Substitutions in a minibinder against a Sphaerisporangium ester cyclase

The target was an ester cyclase from Sphaerisporangium, or possibly one domain of it.

Target sequence: MSETREVMVRLTEAYNGHDVEEITRCYAPRAVTVAPGGIAEGLDEIYSYYAEWIGAFPDSVVTPSLLVTAGESTILEFMVTGTHTGSLILAEGEVAEATGRPIAIRCCSVCTVENGAVSSHRLYYDQLELAAQLGYPMPSRDRAF

Starting binder sequence: SREVDEAIALVRGSGDHADPDLVREAIDAIKKYGSERGVSVEINPDYVASLSGEDGAAMLQMVVDIVDAAAN

Backbone model:
């Protein structure tokens, strides 16, 4: 009970310290993270995921609004704020060069914590909201030709 | 519980902005309610206070509903 809560608090603090090594230590060796941009399986891929995200938003901050824990299951609702000052790898491998724009993205993580480590992490946020904040146009049927 | 219901009702009545003192009292009641049922709850009081009384109360009620579902 409190072990699950403590792991999630440690993960949040590690993220806000931008310490990718400490973030990765919160995960089990075979953990799977599913995010809008793809799946990270195991510690090496999880490390790369966070390193790339923090590289794109090196001043980013996670601000929790709600953490609920029951047994090994937990839900964290939070805001990610920051400035887009590094390259961001989008879904399908496209690279968004730094825009200098601020972001404020509402997120939800659903996690399972086993033996003091996150074994499953499902991350949810709206990629269209992120794209719009970074200045990317919405798809349109209105083609000038 | 009656204690939680009353605390949420006071937040709801706060008007355009949730009253910060009433929010903290409601959060404390909800955390106690959850703890008695094996559910750990952490709620950011500044986030709730940034909402209207209606929206803050709605969020707090949703957390209570989650506690009830998880405890069963």
């Amino acid at each position: 009970m409190s072990e699950t809560r403590e792991v999630m608090v440690r993960l949040t603090e590690a993220y806000n310290g931008h310490d990718v090594e400490e973030i990765t230590r919160c995960y089990a060796p075979r953990a799977v993270t599913v995010a809008p941009g793809g799946i990270a399986e195991g510690l090496d891929e999880i490390y790369s995921y966070y390193a790339e995200w923090i590289g794109a938003f090196p001043d980013s901050v996670v601000t929790p609004s709600l953490l609920v824990t029951a047994g090994e299951s937990t839900i964290l609702e939070f805001m990610v704020t920051g400035t887009h000052t590094g390259s961001l790898i989008l879904a399908e491998g496209e690279v968004a060069e730094a825009t200098g724009r601020p972001i404020a993205i509402r997120c939800c993580s659903v996690c399972t914590v086993e033996n003091g480590a996150v074994s499953s992490h499902r991350l949810y946020y709206d990629q269209l909201e992120l794209a719009a904040q970074l200045g990317y146009p919405m798809p349109s049927r209105d083609r000038a030709f | 519980s009656r204690e939680v219901d009353e605390a949420i009702a006071l937040v709801r009545g706060s008007g355009d902005h949730a009253d910060p003192d009433l929010v903290r009292e409601a959060i404390d009641a909800i955390k106690k309610y959850g703890s008695e049922r094996g559910v750990s709850v952490e709620i950011n009081p500044d986030y709730v206070a940034s909402l209207s009384g209606e929206d803050g109360a709605a969020m707090l009620q949703m957390v209570v509903d989650i506690v009830d579902a998880a405890a069963n």

All structures and binding outcomes described here were computed by a predictive model, and none was measured.

Mutant 1. V39N replaced a binder loop valine that lay in marginal contact with target V68, T69 and A70. In its presence, predicted binding appeared greatly diminished, and the starting sequence remained the working design. The model could not place the mutant reliably on the target. A polar amide may suit this partly hydrophobic spot poorly, or may have disturbed the loop leading into the binder's strand.

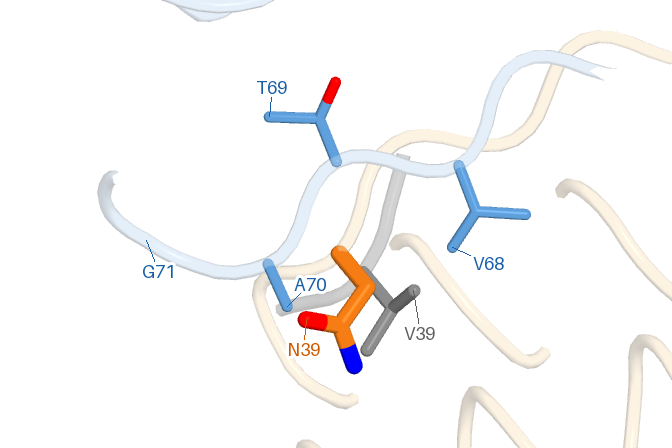
V39N beside target V68, T69, A70 and G71, with the old side chain gray, the new one orange and target residues blue. In every panel, a dashed line is a polar contact in that particular model; the text follows the consensus of the predictions, so the two can differ.

Mutant 2. Binder N44, just past the strand, packed against target S65, shared a backbone hydrogen bond with it, and also hydrogen-bonded to the backbone of target P64. When N44Y was introduced, predicted affinity fell, and the substitution was dropped. Tyrosine kept the S65 backbone bond and lay against target P64, S65 and L66, but the bond to P64 was gone. Broader packing apparently did not make up for that polar contact.

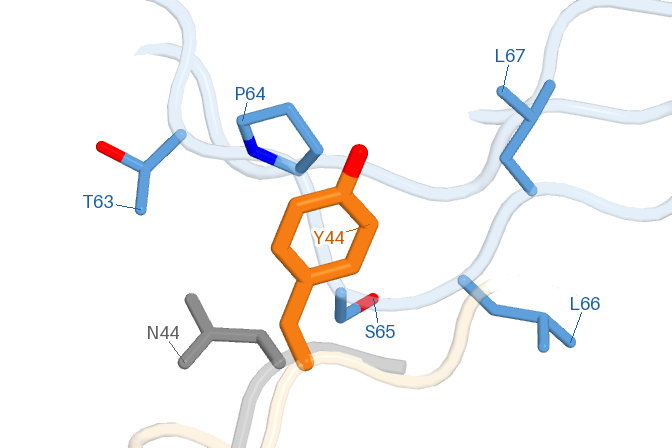
N44Y with target residues T63 through L67.

Mutant 3. S40Q was modeled at a binder strand position that formed a backbone hydrogen bond with target T69. It appeared to leave predicted binding unaffected and was not retained. Glutamine preserved that bond, packed against target S2 and R5, and hydrogen-bonded to the S2 backbone. These additions may have been too exposed to contribute much.

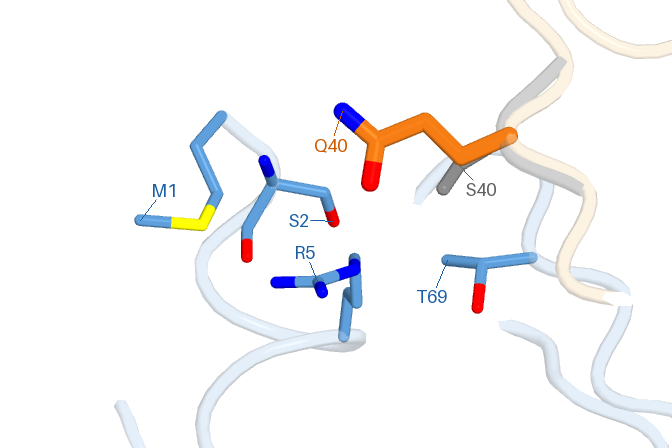
S40Q with target M1, S2, R5 and T69.

Mutant 4. The binder was modified through V39Y, S40D and A70S. Its V39 had grazed target V68 through A70, S40 had paired with target T69, and its own A70 had just reached target A70. Predicted affinity fell sharply, and the set was rejected. Y39 packed against target V68 and A70, D40 kept the backbone bond and added a salt bridge to target R5, and binder V41 gained contact with target V68. Binder S70 made no lasting contact. These mostly added contacts did not explain the decline, which could not be assigned to one substitution.

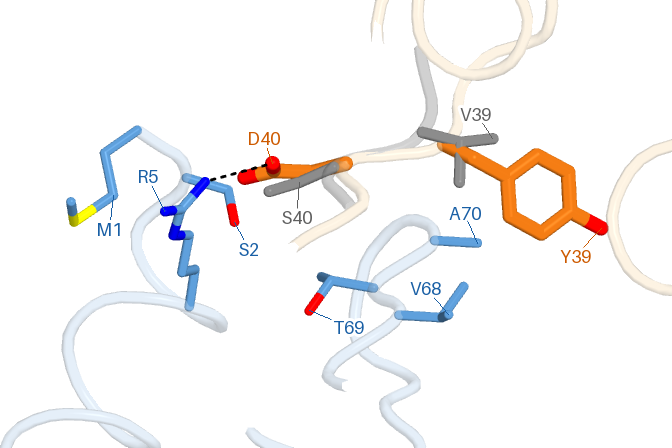
S40D and V39Y with target M1, S2, R5, V68, T69 and A70.

Mutant 5. V63L was evaluated in the binder's fourth helix, where valine packed against target L66. The mutant was predicted to bind more loosely than the working design and was discarded. Leucine still met target L66, but binder N44 lost its bond to target P64, and binder Y47 lost its packing on target S65. The longer side chain probably shifted the binder away from these neighboring contacts.

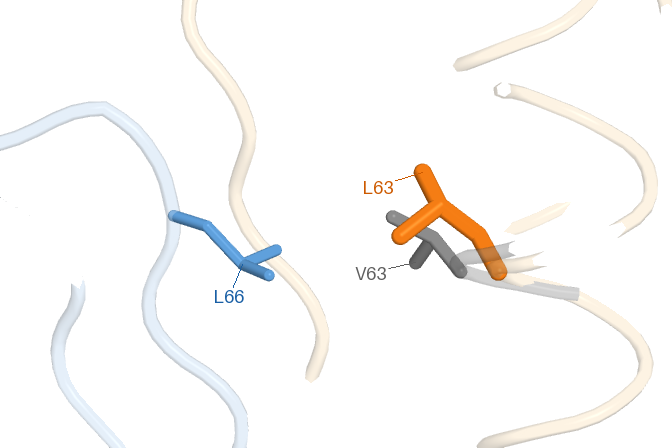
V63L with target L66.

Mutant 6. This entry combined I43R, N44D and I66V. Binder I43 had lightly touched target S65 and L66, N44 had engaged target P64 and S65, and I66 had grazed target V68. The prediction was a regression from the working design, so none was kept. R43 hydrogen-bonded to target S65, packed on L66 and formed a salt bridge with E77, while binder V66 packed on target V68. D44 held target S65 but lost the P64 bond, as expected of a carboxylate that cannot donate to a backbone carbonyl. That loss echoed mutant 2, although its effect was not isolated here.

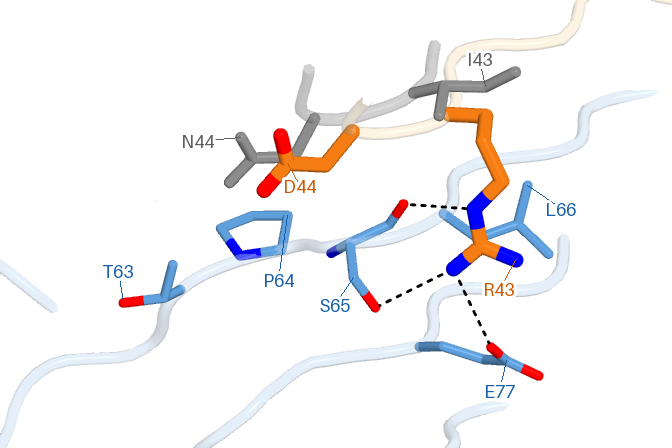
N44D and I43R with target T63, P64, S65, L66 and E77.

Mutant 7. E42D shortened a binder strand residue that formed a salt bridge with target R5, packed against target R5 and L67, and shared a backbone bond with L67. With this substitution, predicted binding appeared enhanced, and the mutant became the working design. Aspartate gave up the L67 packing but kept the other contacts. The shorter acid may hold the same charge pair with less flexibility to lose on binding.

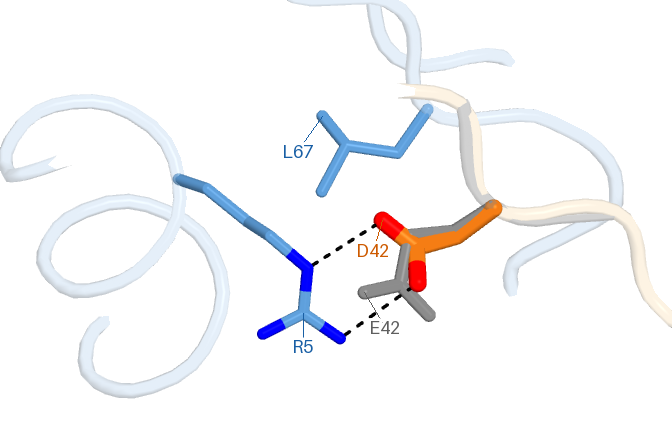
E42D with target R5 and L67.

Mutant 8. Binder D42 now supplied the salt bridge to target R5 and the backbone bond to target L67. When D42I was introduced, predicted affinity fell steeply, and aspartate was retained. Isoleucine packed against both target residues and kept the backbone bond, but could not form a salt bridge. Charge pairing therefore seemed to matter more here than hydrophobic contact.

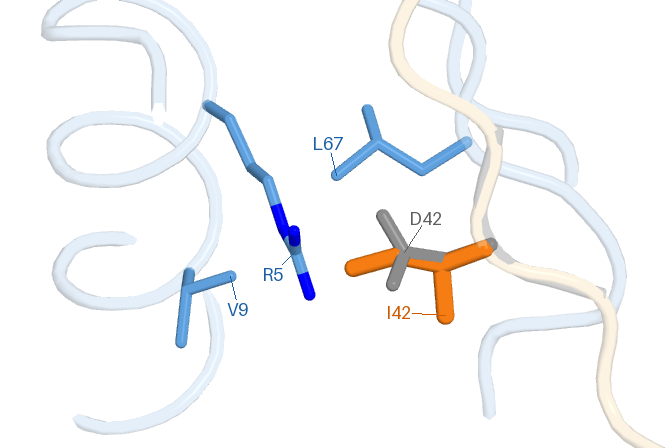
D42I with target R5, V9 and L67.

Mutant 9. A29L, R37N and D42E were modeled together. Binder A29 and R37, in the second helix, had no persistent target contact, whereas D42 engaged target R5 and L67. The combination appeared to impair predicted binding and was set aside. L29 and N37 stayed off the interface, and E42 made the same kinds of contact as aspartate. The result agreed with the preference for the shorter acid in mutant 7, though the helix substitutions could also have contributed.

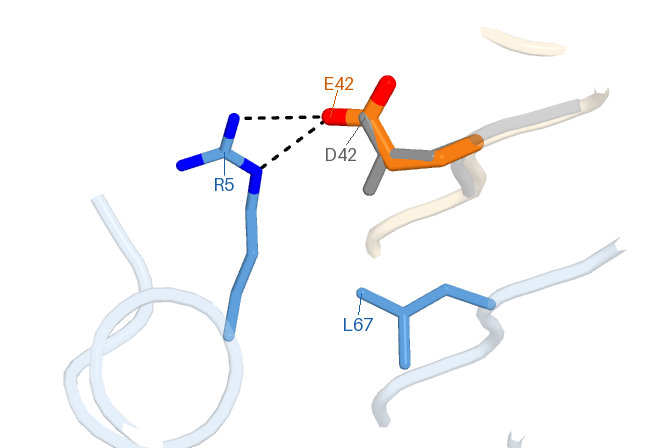
D42E with target R5 and L67.

Mutant 10. The binder was modified through S40A, D42L and N44H, at positions that had bonded to target T69, to R5 and L67, and to P64 and S65, respectively. Its predicted affinity dropped sharply, and the working design stood. No dependable binding mode emerged. Removing both the acid at 42 and the asparagine at 44 was a plausible cause, but the individual effects were not separable.

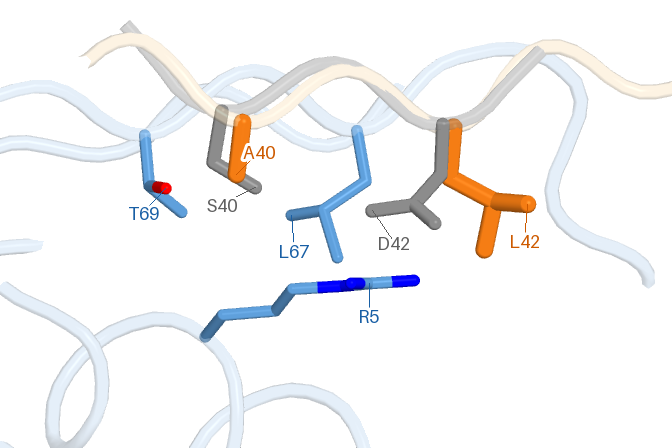
D42L and S40A with target R5, L67 and T69.

Mutant 11. L22Y was evaluated at a site in the binder's second helix with no sustained target contact. The mutant was predicted to bind about as tightly as the working design and was not adopted. Tyrosine also stayed clear of the target, which probably explained the indifference.

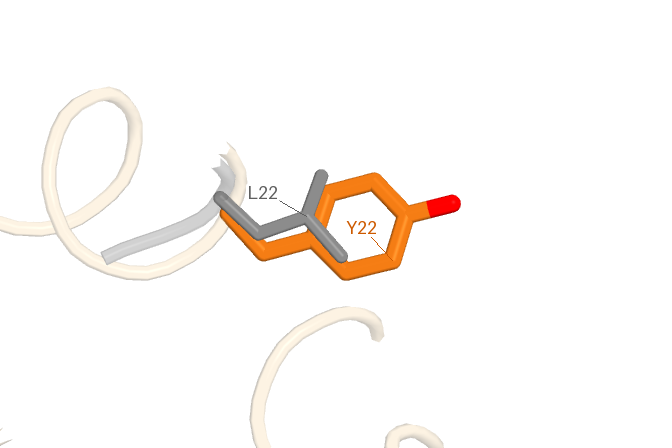
L22Y, with no target residue near enough to be drawn.

Mutant 12. The next entry, A7G, altered a first-helix binder residue lying away from the interface. The prediction showed essentially no change from the working design, and alanine was kept. Glycine made no target contact either, and its tendency to loosen helices had no evident effect on modeled binding.

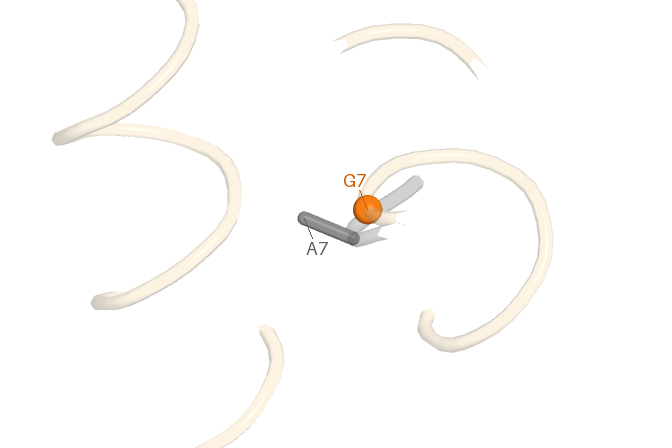
A7G, with no target residue within drawing range.

Mutant 13. L10K, S35A and M59W were introduced together. Binder L10 and S35 had no stable target contact, and M59, in the fourth helix, only brushed target S65. In their presence, predicted binding appeared enhanced, and all three joined D42 in the working design. K10 and A35 remained off the interface, while W59 packed against target S65 and L66. The broad indole ring offered a likely explanation by covering more of the target strand, but M59W was not tested alone.

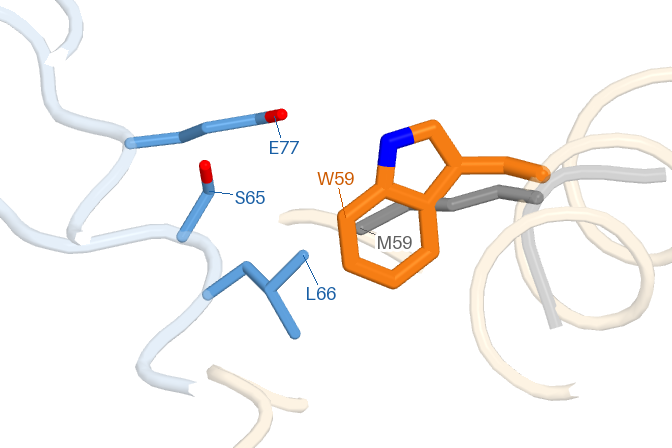
M59W with target S65, L66 and E77.

Mutant 14. Binder D42 was still paired with target R5 and bonded to the backbone of target L67. When D42Q was introduced, predicted affinity fell, and the substitution was rejected. Glutamine packed on both residues and kept the backbone bond, and binder S40 gained contact with target M1, but the salt bridge was lost. A neutral polar group apparently could not replace the negative charge.

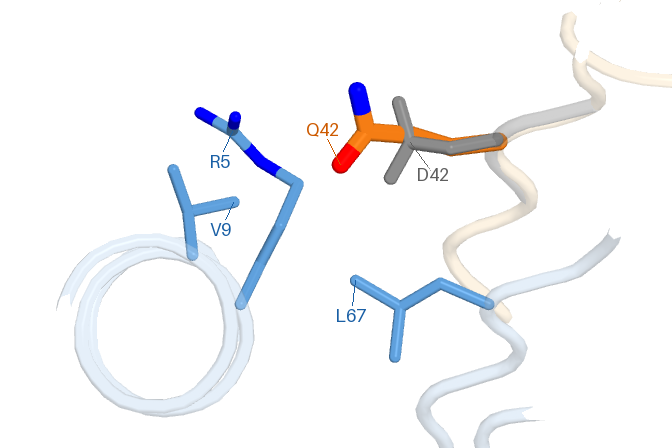
D42Q with target R5, V9 and L67.

Mutant 15. S40P, D42K and I43V were modeled in the binder strand, where S40 had bonded to target T69, D42 had engaged target R5 and L67, and I43 had skimmed target S65 and L66. They appeared to impair predicted binding severely and were discarded. The model found no convincing arrangement of the complex. Proline lacks the backbone NH used in strand pairing, and lysine would place a positive charge beside target R5, so either could have contributed.

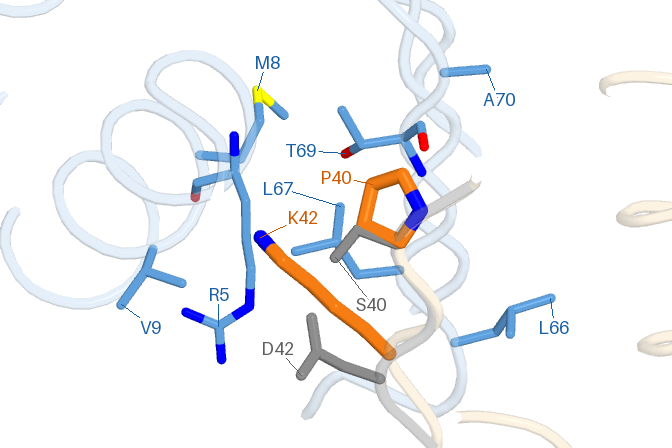
D42K and S40P, laid onto the earlier design's pose, with target R5, M8, V9, L66, L67, T69 and A70.

Mutant 16. The binder was modified through Y47N, I66A and A70V. Its Y47 had packed on target S65, I66 now rested on target V68, and its A70 had grazed target A70. Predicted affinity fell greatly, and the set was not kept. N47 still met target S65 and binder V70 packed on target A70, but binder A66 lost steady contact and W59 no longer packed on target S65. Shrinking two large side chains may have left the target strand poorly covered.

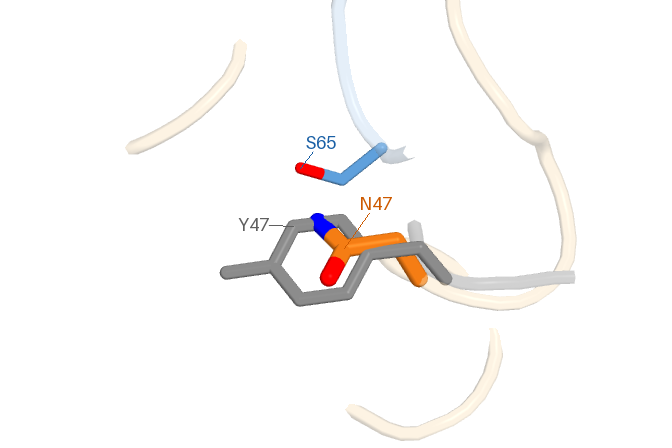
Y47N with target S65.

Mutant 17. G38K, V41I and N44G were evaluated together. Binder G38 had lightly touched target T69 and A70, V41 had skimmed target L66 and L67, and N44 had engaged target P64 and S65. The mutant was predicted to bind far more loosely than the working design and was rejected. K38 made only glancing contacts, and I41 packed on target V68. G44 retained just the backbone bond to target S65, and binder W59 lost its S65 packing. Loss of the asparagine's contacts was again a candidate cause, although the other substitutions could have shared responsibility.

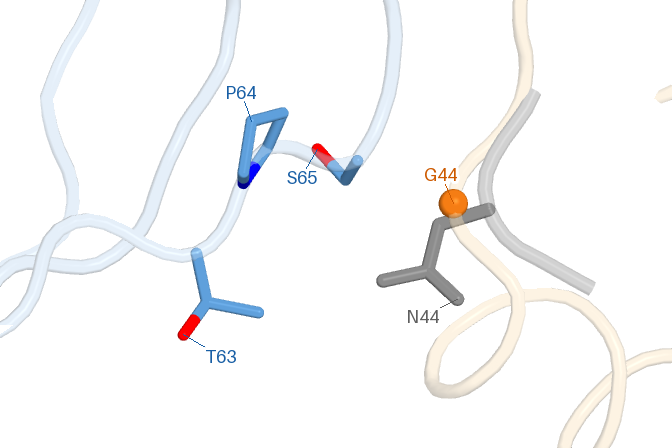
N44G with target T63, P64 and S65.

Mutant 18. This entry placed S40Q in the current working design, where binder S40 still paired with the backbone of target T69. The prediction showed no appreciable change, and serine was retained. Glutamine kept the pairing, packed on target S2 and hydrogen-bonded to its side chain and backbone. As in mutant 3, contacts near the target's N-terminus seemed to add little.

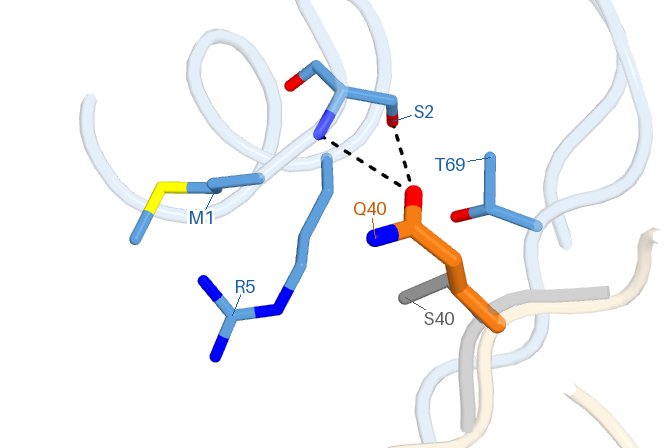
S40Q with target M1, S2, R5 and T69.

The best design overall was mutant 13, carrying L10K, S35A, E42D and M59W. It was predicted to bind far better than the starting binder, with a confidently modeled interface.

Final binder sequence: SREVDEAIAKVRGSGDHADPDLVREAIDAIKKYGAERGVSVDINPDYVASLSGEDGAAWLQMVVDIVDAAAN

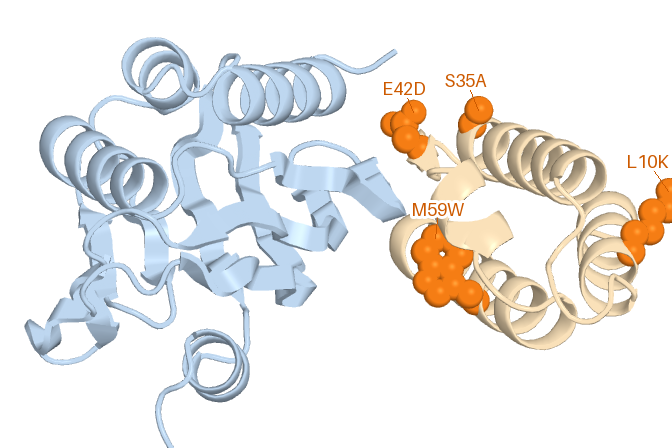
The final complex, with the target pale blue, the binder pale orange and side chains that differ from the start shown as orange spheres.

The predictions favored a binder that paired with the target strand through backbone hydrogen bonds, from binder positions 40, 42 and 44 to target T69, L67 and S65. Position 42 called for an acid facing target R5, preferably aspartate, and position 44 for asparagine, which also bonded to target P64. Position 40 accepted serine or glutamine. Aromatic and aliphatic side chains completed the favored interface: binder Y47 on target S65, W59 on S65 and L66, V63 on L66, and I66 on V68.

The predictions disfavored neutral residues at binder position 42, tyrosine at 44, leucine at 63 and asparagine in place of V39. Proline at 40, lysine at 42 and smaller residues at 47 and 66 also fared poorly, though only in combinations. Added contacts generally brought no predicted benefit when they came at the expense of the salt bridge to target R5 or the hydrogen bond to target P64.